Student: What stands out at this site on the target, a DinB superfamily protein from the Terrabacteria group, is a proline within a helix, with a second proline right beside it.

The target sequence is: MTKTMTVREAEARLRGWIRELPPLLADRSEEALKVRPEPGRWSQLEILGHLCDSALHNLMRFVRIRIEPQPLPLTPYAQDDWVSGQRYQAASYDHVLSLWLALNTRIADVWAGLPEGGGEWTFLRPDGTTITLELWAEDYVLHLEHHLRAMNID

The starting minibinder, 91 residues long, is: HLMTREEAARELARLSRIRQELKDEHERSGYDDPVVAALLQLIRVYLDALARAIRDGNLRLAEKLIRAIKRVIRAVEEQMRADRASGRSSA

Predicted complex (target, then binder):
């Protein structure tokens, strides 16, 4: 049987990254963070920026789902256009990291405040299928961890 | 040139006081700048990590965290100055 992460487990894992990611990056120079490893690949700063974009879009989803009719649509966004439009490659590393902390702290607090049964609330995927908040929260954390591995963080 | 545990602990105490003073000044300013709030949170995360690094004897990491904290303190001060100059906050 495949076990899924409960919302409480997702929250704990997210708060763990809020605590640990900044010190894990503390020895990296801004110059190194801005290196793109090859054409068409994000720098580590741009990866962090993408994680901010993901946090922003998903924070809105996790708030809106308790307010708006369900299943709440998961509207996709153009990830590359967002990273370039935010100009993360030219941004201050400290500002991007502080934004990441703030947005994810809000997500963790929203998850902590869910009522009993909130994990069963549903989103609507673009393909017309539904997914529970609990599974989408797991997907959010796994996506975060996927990109941290791309930054050589385990 | 690696700092001692005692030197790192002294820096932890000093930087903690500076962060608290900036936080109090920001609250008194009458303008809740979300950039300042987010940078102050980052400093707190770094200070907590510094305390752990000192406890664990990882003084190389402690030095890196002290430098990072000092850099972010300057960013807070710069942002608060910009807020005062624009008229968004009172001193």
């Amino acid at each position: 049987m495949t076990k899924t992460m409960t919302v409480r487990e997702a929250e704990a894992r997210l708060r763990g990254w809020i605590r640990e990611l900044p010190p894990l990056l503390a020895d990296r120079s801004e110059e190194a963070l801005k290196v793109r490893p090859e054409p068409g690949r994000w720098s580590q700063l741009e990866i962090l920026g993408h994680l901010c974009d993901s946090a922003l879009h998903n924070l809105m989803r996790f708030v809106r789902i308790r307010i708006e009719p369900q299943p709440l649509p998961l509207t996709p966004y153009a990830q590359d256009d967002w990273v370039s439009g935010q100009r993360y490659q030219a941004a201050s590393y400290d500002h991007v990291l502080s934004l990441w902390l703030a947005l994810n702290t809000r997500i963790a607090d929203v998850w902590a405040g869910l009522p009993e049964g909130g994990g069963e609330w549903t989103f609507l995927r673009p393909d017309g299928t539904t997914i529970t908040l609990e599974l989408w929260a797991e997907d959010y954390v796994l996506h975060l961890e996927h990109h941290l591995r791309a930054m050589n963080i385990d | 040139h690696l700092m001692t545990r005692e030197e790192a602990a002294r820096e932890l105490a000093r930087l903690s006081r500076i962060r608290q003073e900036l936080k109090d000044e920001h609250e008194r300013s009458g303008y809740d700048d979300p950039v300042v709030a987010a940078l102050l949170q980052l400093i707190r995360v770094y200070l907590d990590a510094l305390a752990r690094a000192i406890r664990d004897g990882n003084l190389r990491l402690a030095e890196k965290l002290i430098r990072a904290i000092k850099r972010v303190i300057r960013a807070v001060e710069e942002q608060m100055r910009a807020d005062r100059a624009s008229g968004r906050s009172s001193a």

How do they meet?

Tutor: All structures and binding effects here are computed, not measured. The binder's second helix lies across those prolines, P22 and P23, and the target helix bearing D94, S98 and L101. Its third helix reaches target P23, D94 and the loop residue D27.

Student: The first step is A38→Y + L39→R + V72→K. Should I worry about binding?

Tutor: Yes, it is predicted to worsen sharply. Binder R39 and K72 form salt bridges with target D94, and Y38 lies against D94 and H95. But binder Q41 loses target L101 and T105, and binder L42 leaves target P22. The new charge pairs apparently cannot repay those losses.

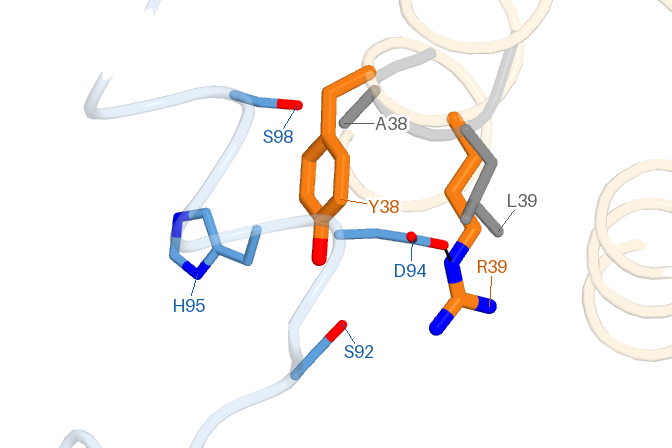
A38→Y and L39→R near target D94, H95 and S98, with the old binder laid onto the new pose, old side chains gray, new ones orange and target residues blue. Throughout, dashed lines are the polar contacts of just the one model drawn; the text counts only contacts that most of the models share.

Student: Will the target be bound less tightly after Q41→R + K64→N + A68→S + R74→A?

Tutor: Yes, far less tightly, by prediction. Binder Q41 rests on target L101 and hydrogen-bonds to T105, whereas arginine only grazes A102. Binder N64 cannot keep the salt bridge to target D27, and binder L42 slips off target P22 and S98.

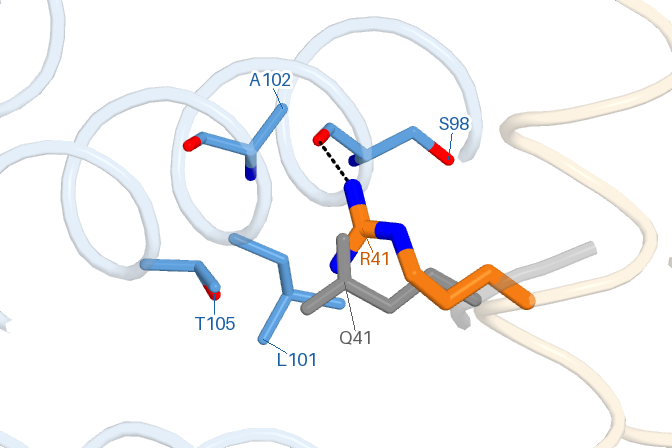
Q41→R beside target L101, A102 and T105.

Student: How does A38→Y + Q41→I + A49→W affect affinity?

Tutor: Predicted affinity falls steeply, and no reliable pose emerges. The binder's original alanines sit against target S98 and P23, so large rings may simply not fit.

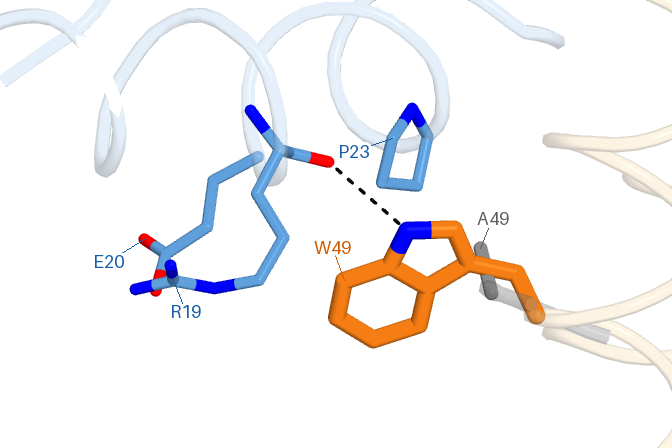
A49→W beside target R19, E20 and P23.

Student: Does K64→Q + L65→F + R71→L + V72→T retain, exceed or fall short of the running best's binding?

Tutor: It falls far short in the model, with its placement uncertain. These third-helix mutations remove the charges that pair with target D27 and D94 and alter the side chains touching P23 and D94. Any of them could contribute.

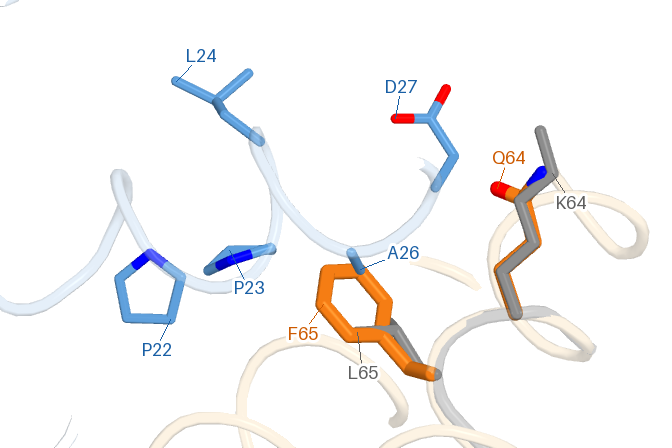
L65→F and K64→Q near target P23, A26 and D27, with the variant laid onto the earlier pose.

Student: Does A38→S + L61→V + L65→I bind more tightly than the running best?

Tutor: No, computed binding is much weaker. Binder I65 still meets target P23, but V61 loses a marginal contact there and S38 only brushes target S98. Binder Q41 also loses target L101 and T105, and L42 loses S98, suggesting that small substitutions can shift packing elsewhere.

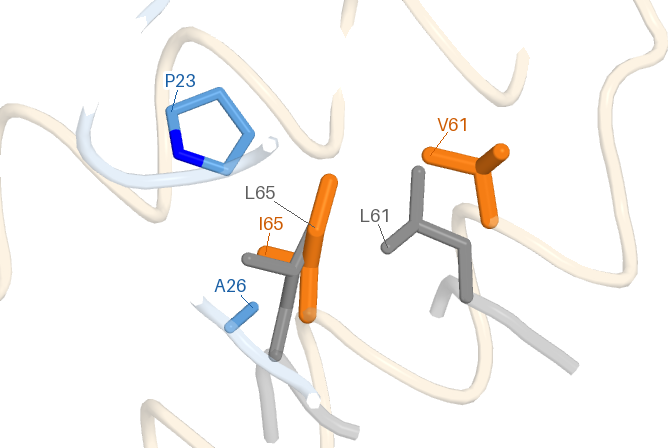
L65→I and L61→V beside target P23 and A26.

Student: Does Q41→L + A68→R + E77→R + S86→A reduce the binder's hold?

Tutor: No, the predicted hold becomes firmer, and this becomes the running best. Binder L41 gives up the hydrogen bond to target T105 but offers L101 a nonpolar partner. Where binder A68 has no steady contact, R68 reaches the target loop, resting on A26 and hydrogen-bonding to the backbone of A26 and R28. Binder positions 77 and 86 make no lasting contact, so L41 and R68 are the likelier contributors, though neither is tried alone.

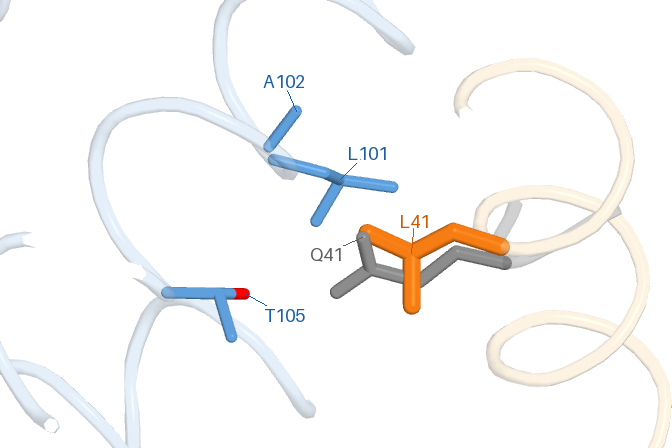
Q41→L beside target L101, A102 and T105.

Student: On that background, should I worry that Y46→R + L61→Y + K64→N might wreck binding?

Tutor: Yes, binding is predicted to worsen greatly, with no dependable pose. Binder Y46 lies against target P22, and aromatic rings suit proline's nonpolar face. Putting a charge there is one plausible cause.

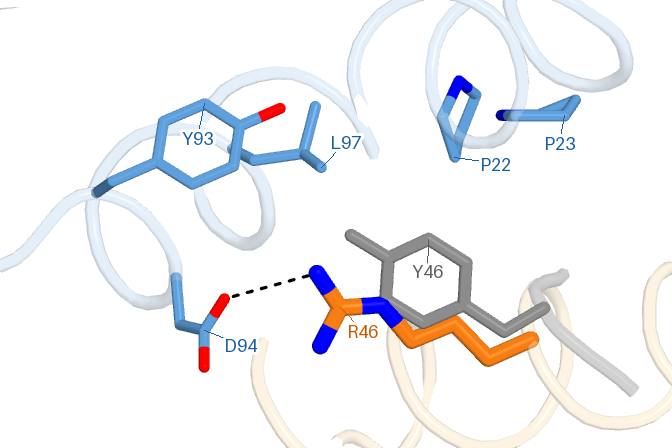
Y46→R near target P22, P23 and L97.

Student: Is the target held less tightly after L42→I + K64→R + R68→N + V72→I?

Tutor: Yes, much less tightly in the prediction, which settles on no clear arrangement. Binder L42 nestles among target P22, D94, L97, S98 and L101, where isoleucine's earlier branch may fit poorly. Asparagine is probably also too short to replace binder R68 at the loop.

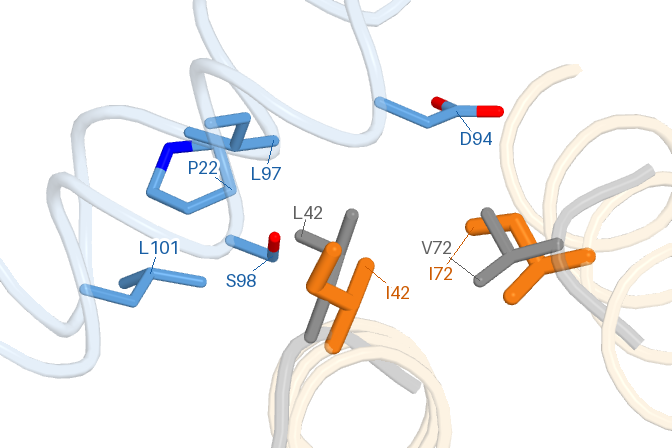
L42→I and V72→I near target P22, D94, L97 and L101.

Student: What does A38→K + L42→A + K64→Q + R68→I do to affinity?

Tutor: Computed affinity drops heavily. Without a trustworthy pose, the explanation is inference: alanine would leave binder L42's space largely empty, and isoleucine's side chain cannot donate R68's hydrogen bonds.

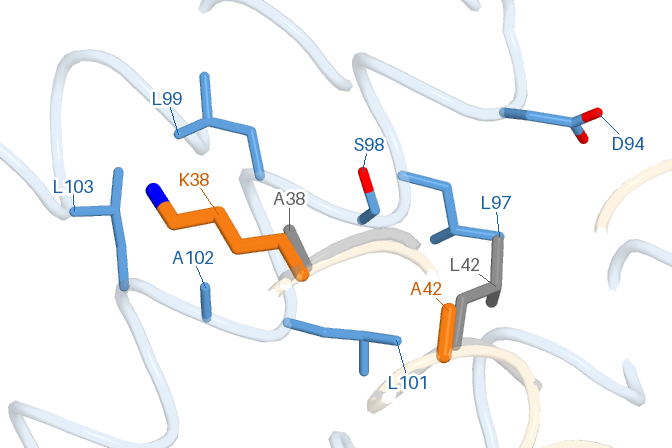
L42→A and A38→K near target L97, S98 and L101, with the variant laid onto the earlier pose.

Student: Does A38→V + L42→H + V72→M match, beat or trail the running best?

Tutor: It trails far behind in predicted binding. Binder H42 hydrogen-bonds to target S98 but lacks leucine's contacts with P22 and D94. Binder M72 leaves target D94, L39 leaves D94 and H95, and V45 leaves L101. Gains by binder V38 at target A102, and by R68 at Y93 and D94, apparently do not compensate.

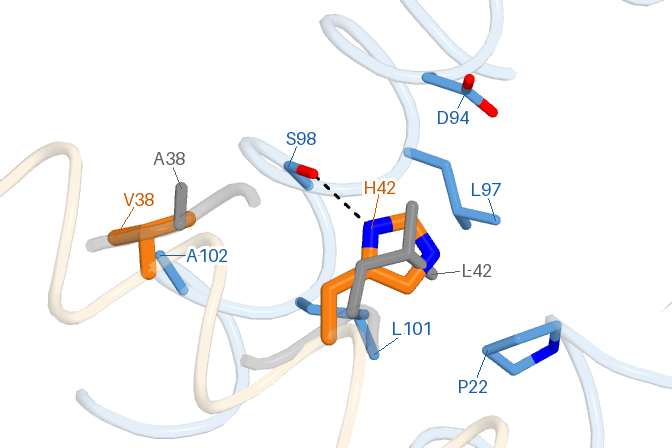
L42→H and A38→V near target P22, S98, L101 and A102.

Student: Does the binder with R19→Y + R44→E + K64→N bind more tightly?

Tutor: Yes, it is predicted to, and all three mutations join the running best. Binder position 64 trades its salt bridge with target D27 for contact with A26, while binder V45 gains the target's R19. The binder's own positions 19 and 44 make no steady target contact before or after. The contacts do not clearly explain this gain.

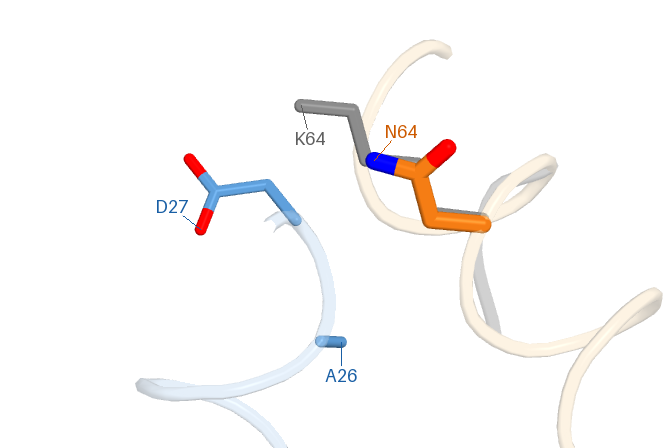
K64→N beside target A26 and D27.

Student: Does A38→N + L40→F + V45→Q + R68→A loosen the hold?

Tutor: Yes, the modelled hold is greatly reduced. Binder A68 cannot reach the target loop, so the backbone hydrogen bonds vanish. Binder Q45 puts a polar group among target I18, P22 and L101, and binder L41 loses L101. Binder N38 still touches target S98, while F40 stays off the interface.

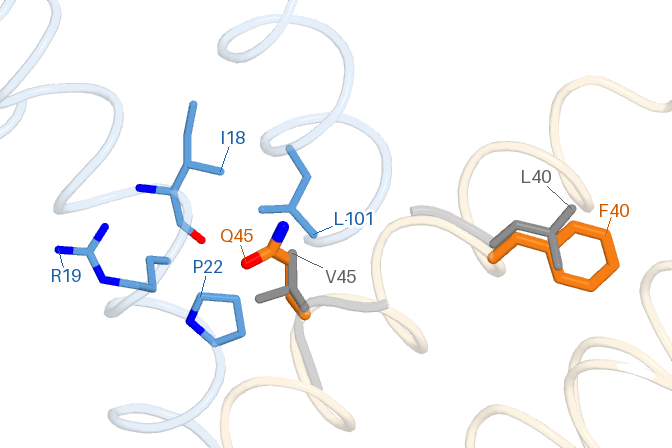
V45→Q and L40→F with target I18, R19, P22 and L101.

Student: Is Q20→D + L41→F + V45→T + N64→R cause for worry?

Tutor: Yes, binding is expected to be much worse. Binder T45 keeps target P22 but loses R19 and L101, and binder V72 loses target D94. This seems to outweigh binder F41 reaching target T105, R64 touching D27 and R71 pairing with E30. Threonine has roughly valine's shape, but its hydroxyl may suit this nonpolar patch poorly.

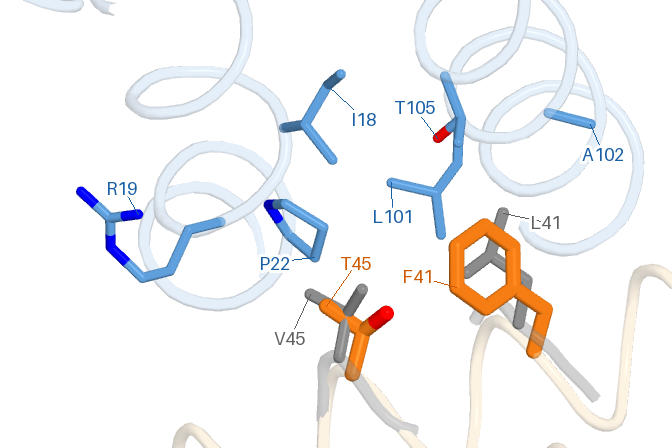
V45→T and L41→F near target R19, P22, L101 and T105.

Student: Will binding be less tight after L42→Q + V45→W + R52→D + N64→V?

Tutor: Yes, far less by computation, and the pose is unresolved. The binder's nonpolar center receives both a polar group and a bulky ring. Binder D52 might relieve repulsion from target R19, but it would forfeit arginine's salt bridge to E20.

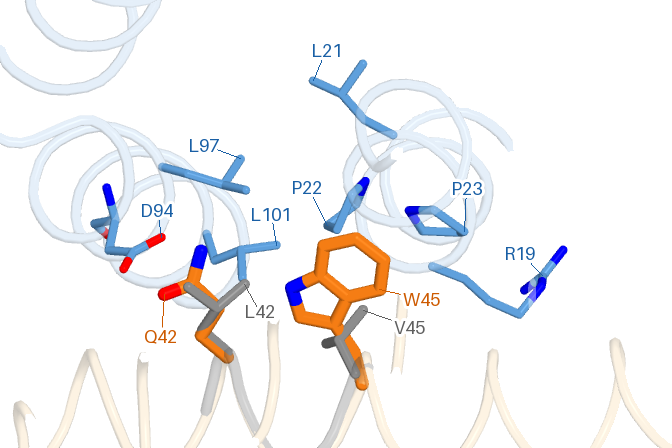
V45→W and L42→Q near target R19, P22, L97 and L101, with the variant laid onto the earlier pose.

Student: How does affinity respond to L42→F + R68→Y + R71→E?

Tutor: It shows a large predicted decrease, with no convincing placement. Phenylalanine may crowd binder L42's niche, and tyrosine is unlikely to reproduce R68's loop bonds. Binder E71 would face target D94 with a like charge in place of a salt bridge.

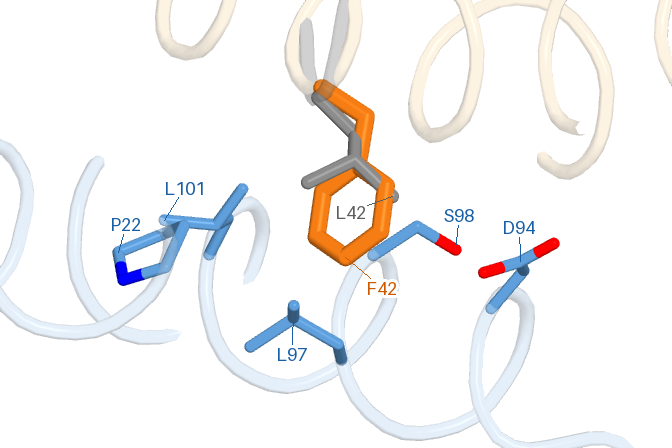
L42→F among target P22, D94, L97, S98 and L101, with the variant laid onto the earlier pose.

Student: Does Y46→I + R60→K + R68→F + R71→H retain the running best's binding?

Tutor: No, it is predicted to fall far short, and its position is uncertain. The binder gives up the ring on target P22 and the arginines that engage the loop and D94. These seem likelier causes than binder position 60, which starts with no steady contact.

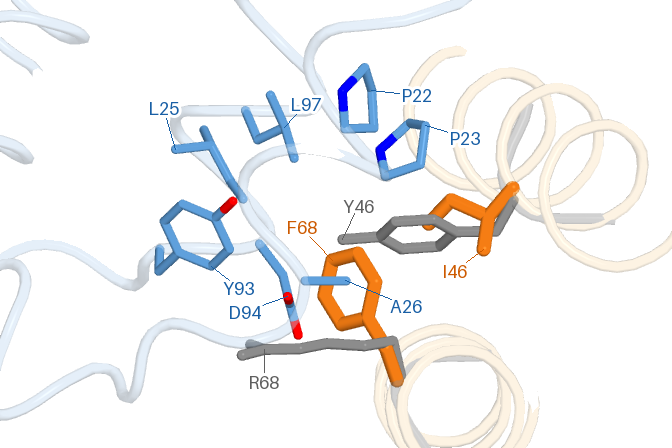
R68→F and Y46→I near target P22, A26 and D94, with the variant laid onto the earlier pose.

Student: Which design is best overall?

Tutor: The one carrying Q41→L + A68→R + E77→R + S86→A and then R19→Y + R44→E + K64→N. It is predicted to bind better than the start, with a confidently modelled interface.

Its sequence is: HLMTREEAARELARLSRIYQELKDEHERSGYDDPVVAALLLLIEVYLDALARAIRDGNLRLAENLIRRIKRVIRAVREQMRADRAAGRSSA

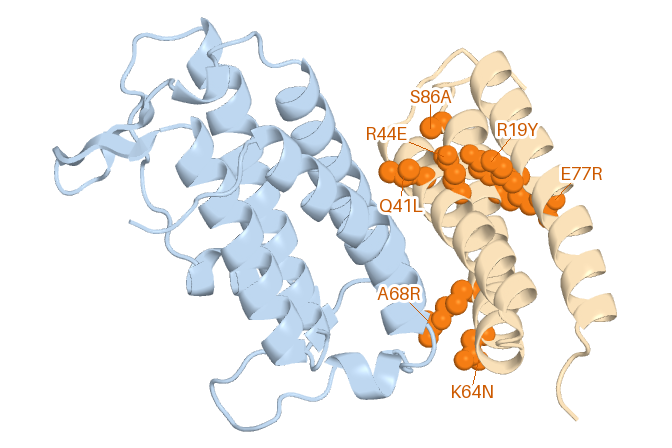
The whole final complex, with the target pale blue, the binder pale orange and side chains that differ from the start as orange spheres.

Student: What does this target want from a binder?

Tutor: The predictions favor a closely fitted, mostly nonpolar second helix. Binder L42 sits between target P22, L97 and L101, supported by L41 and V45, with aromatic Y46 on target P22 and small A38 and A49 against target S98 and P23. Nonpolar binder L39, L65 and V72 cover target H95, P23 and D94.

Around that center they favor long, positive side chains: binder R68 for the backbone of target A26 and R28, R71 for target D94, and R52 for target E20. The salt bridge to target D27 appears dispensable.

They disfavor variants that replace binder L42 or R68, enlarge A38, or make V45 polar or bulky, even when new contacts appear. Because every step combines mutations, these preferences remain inferences about the individual positions.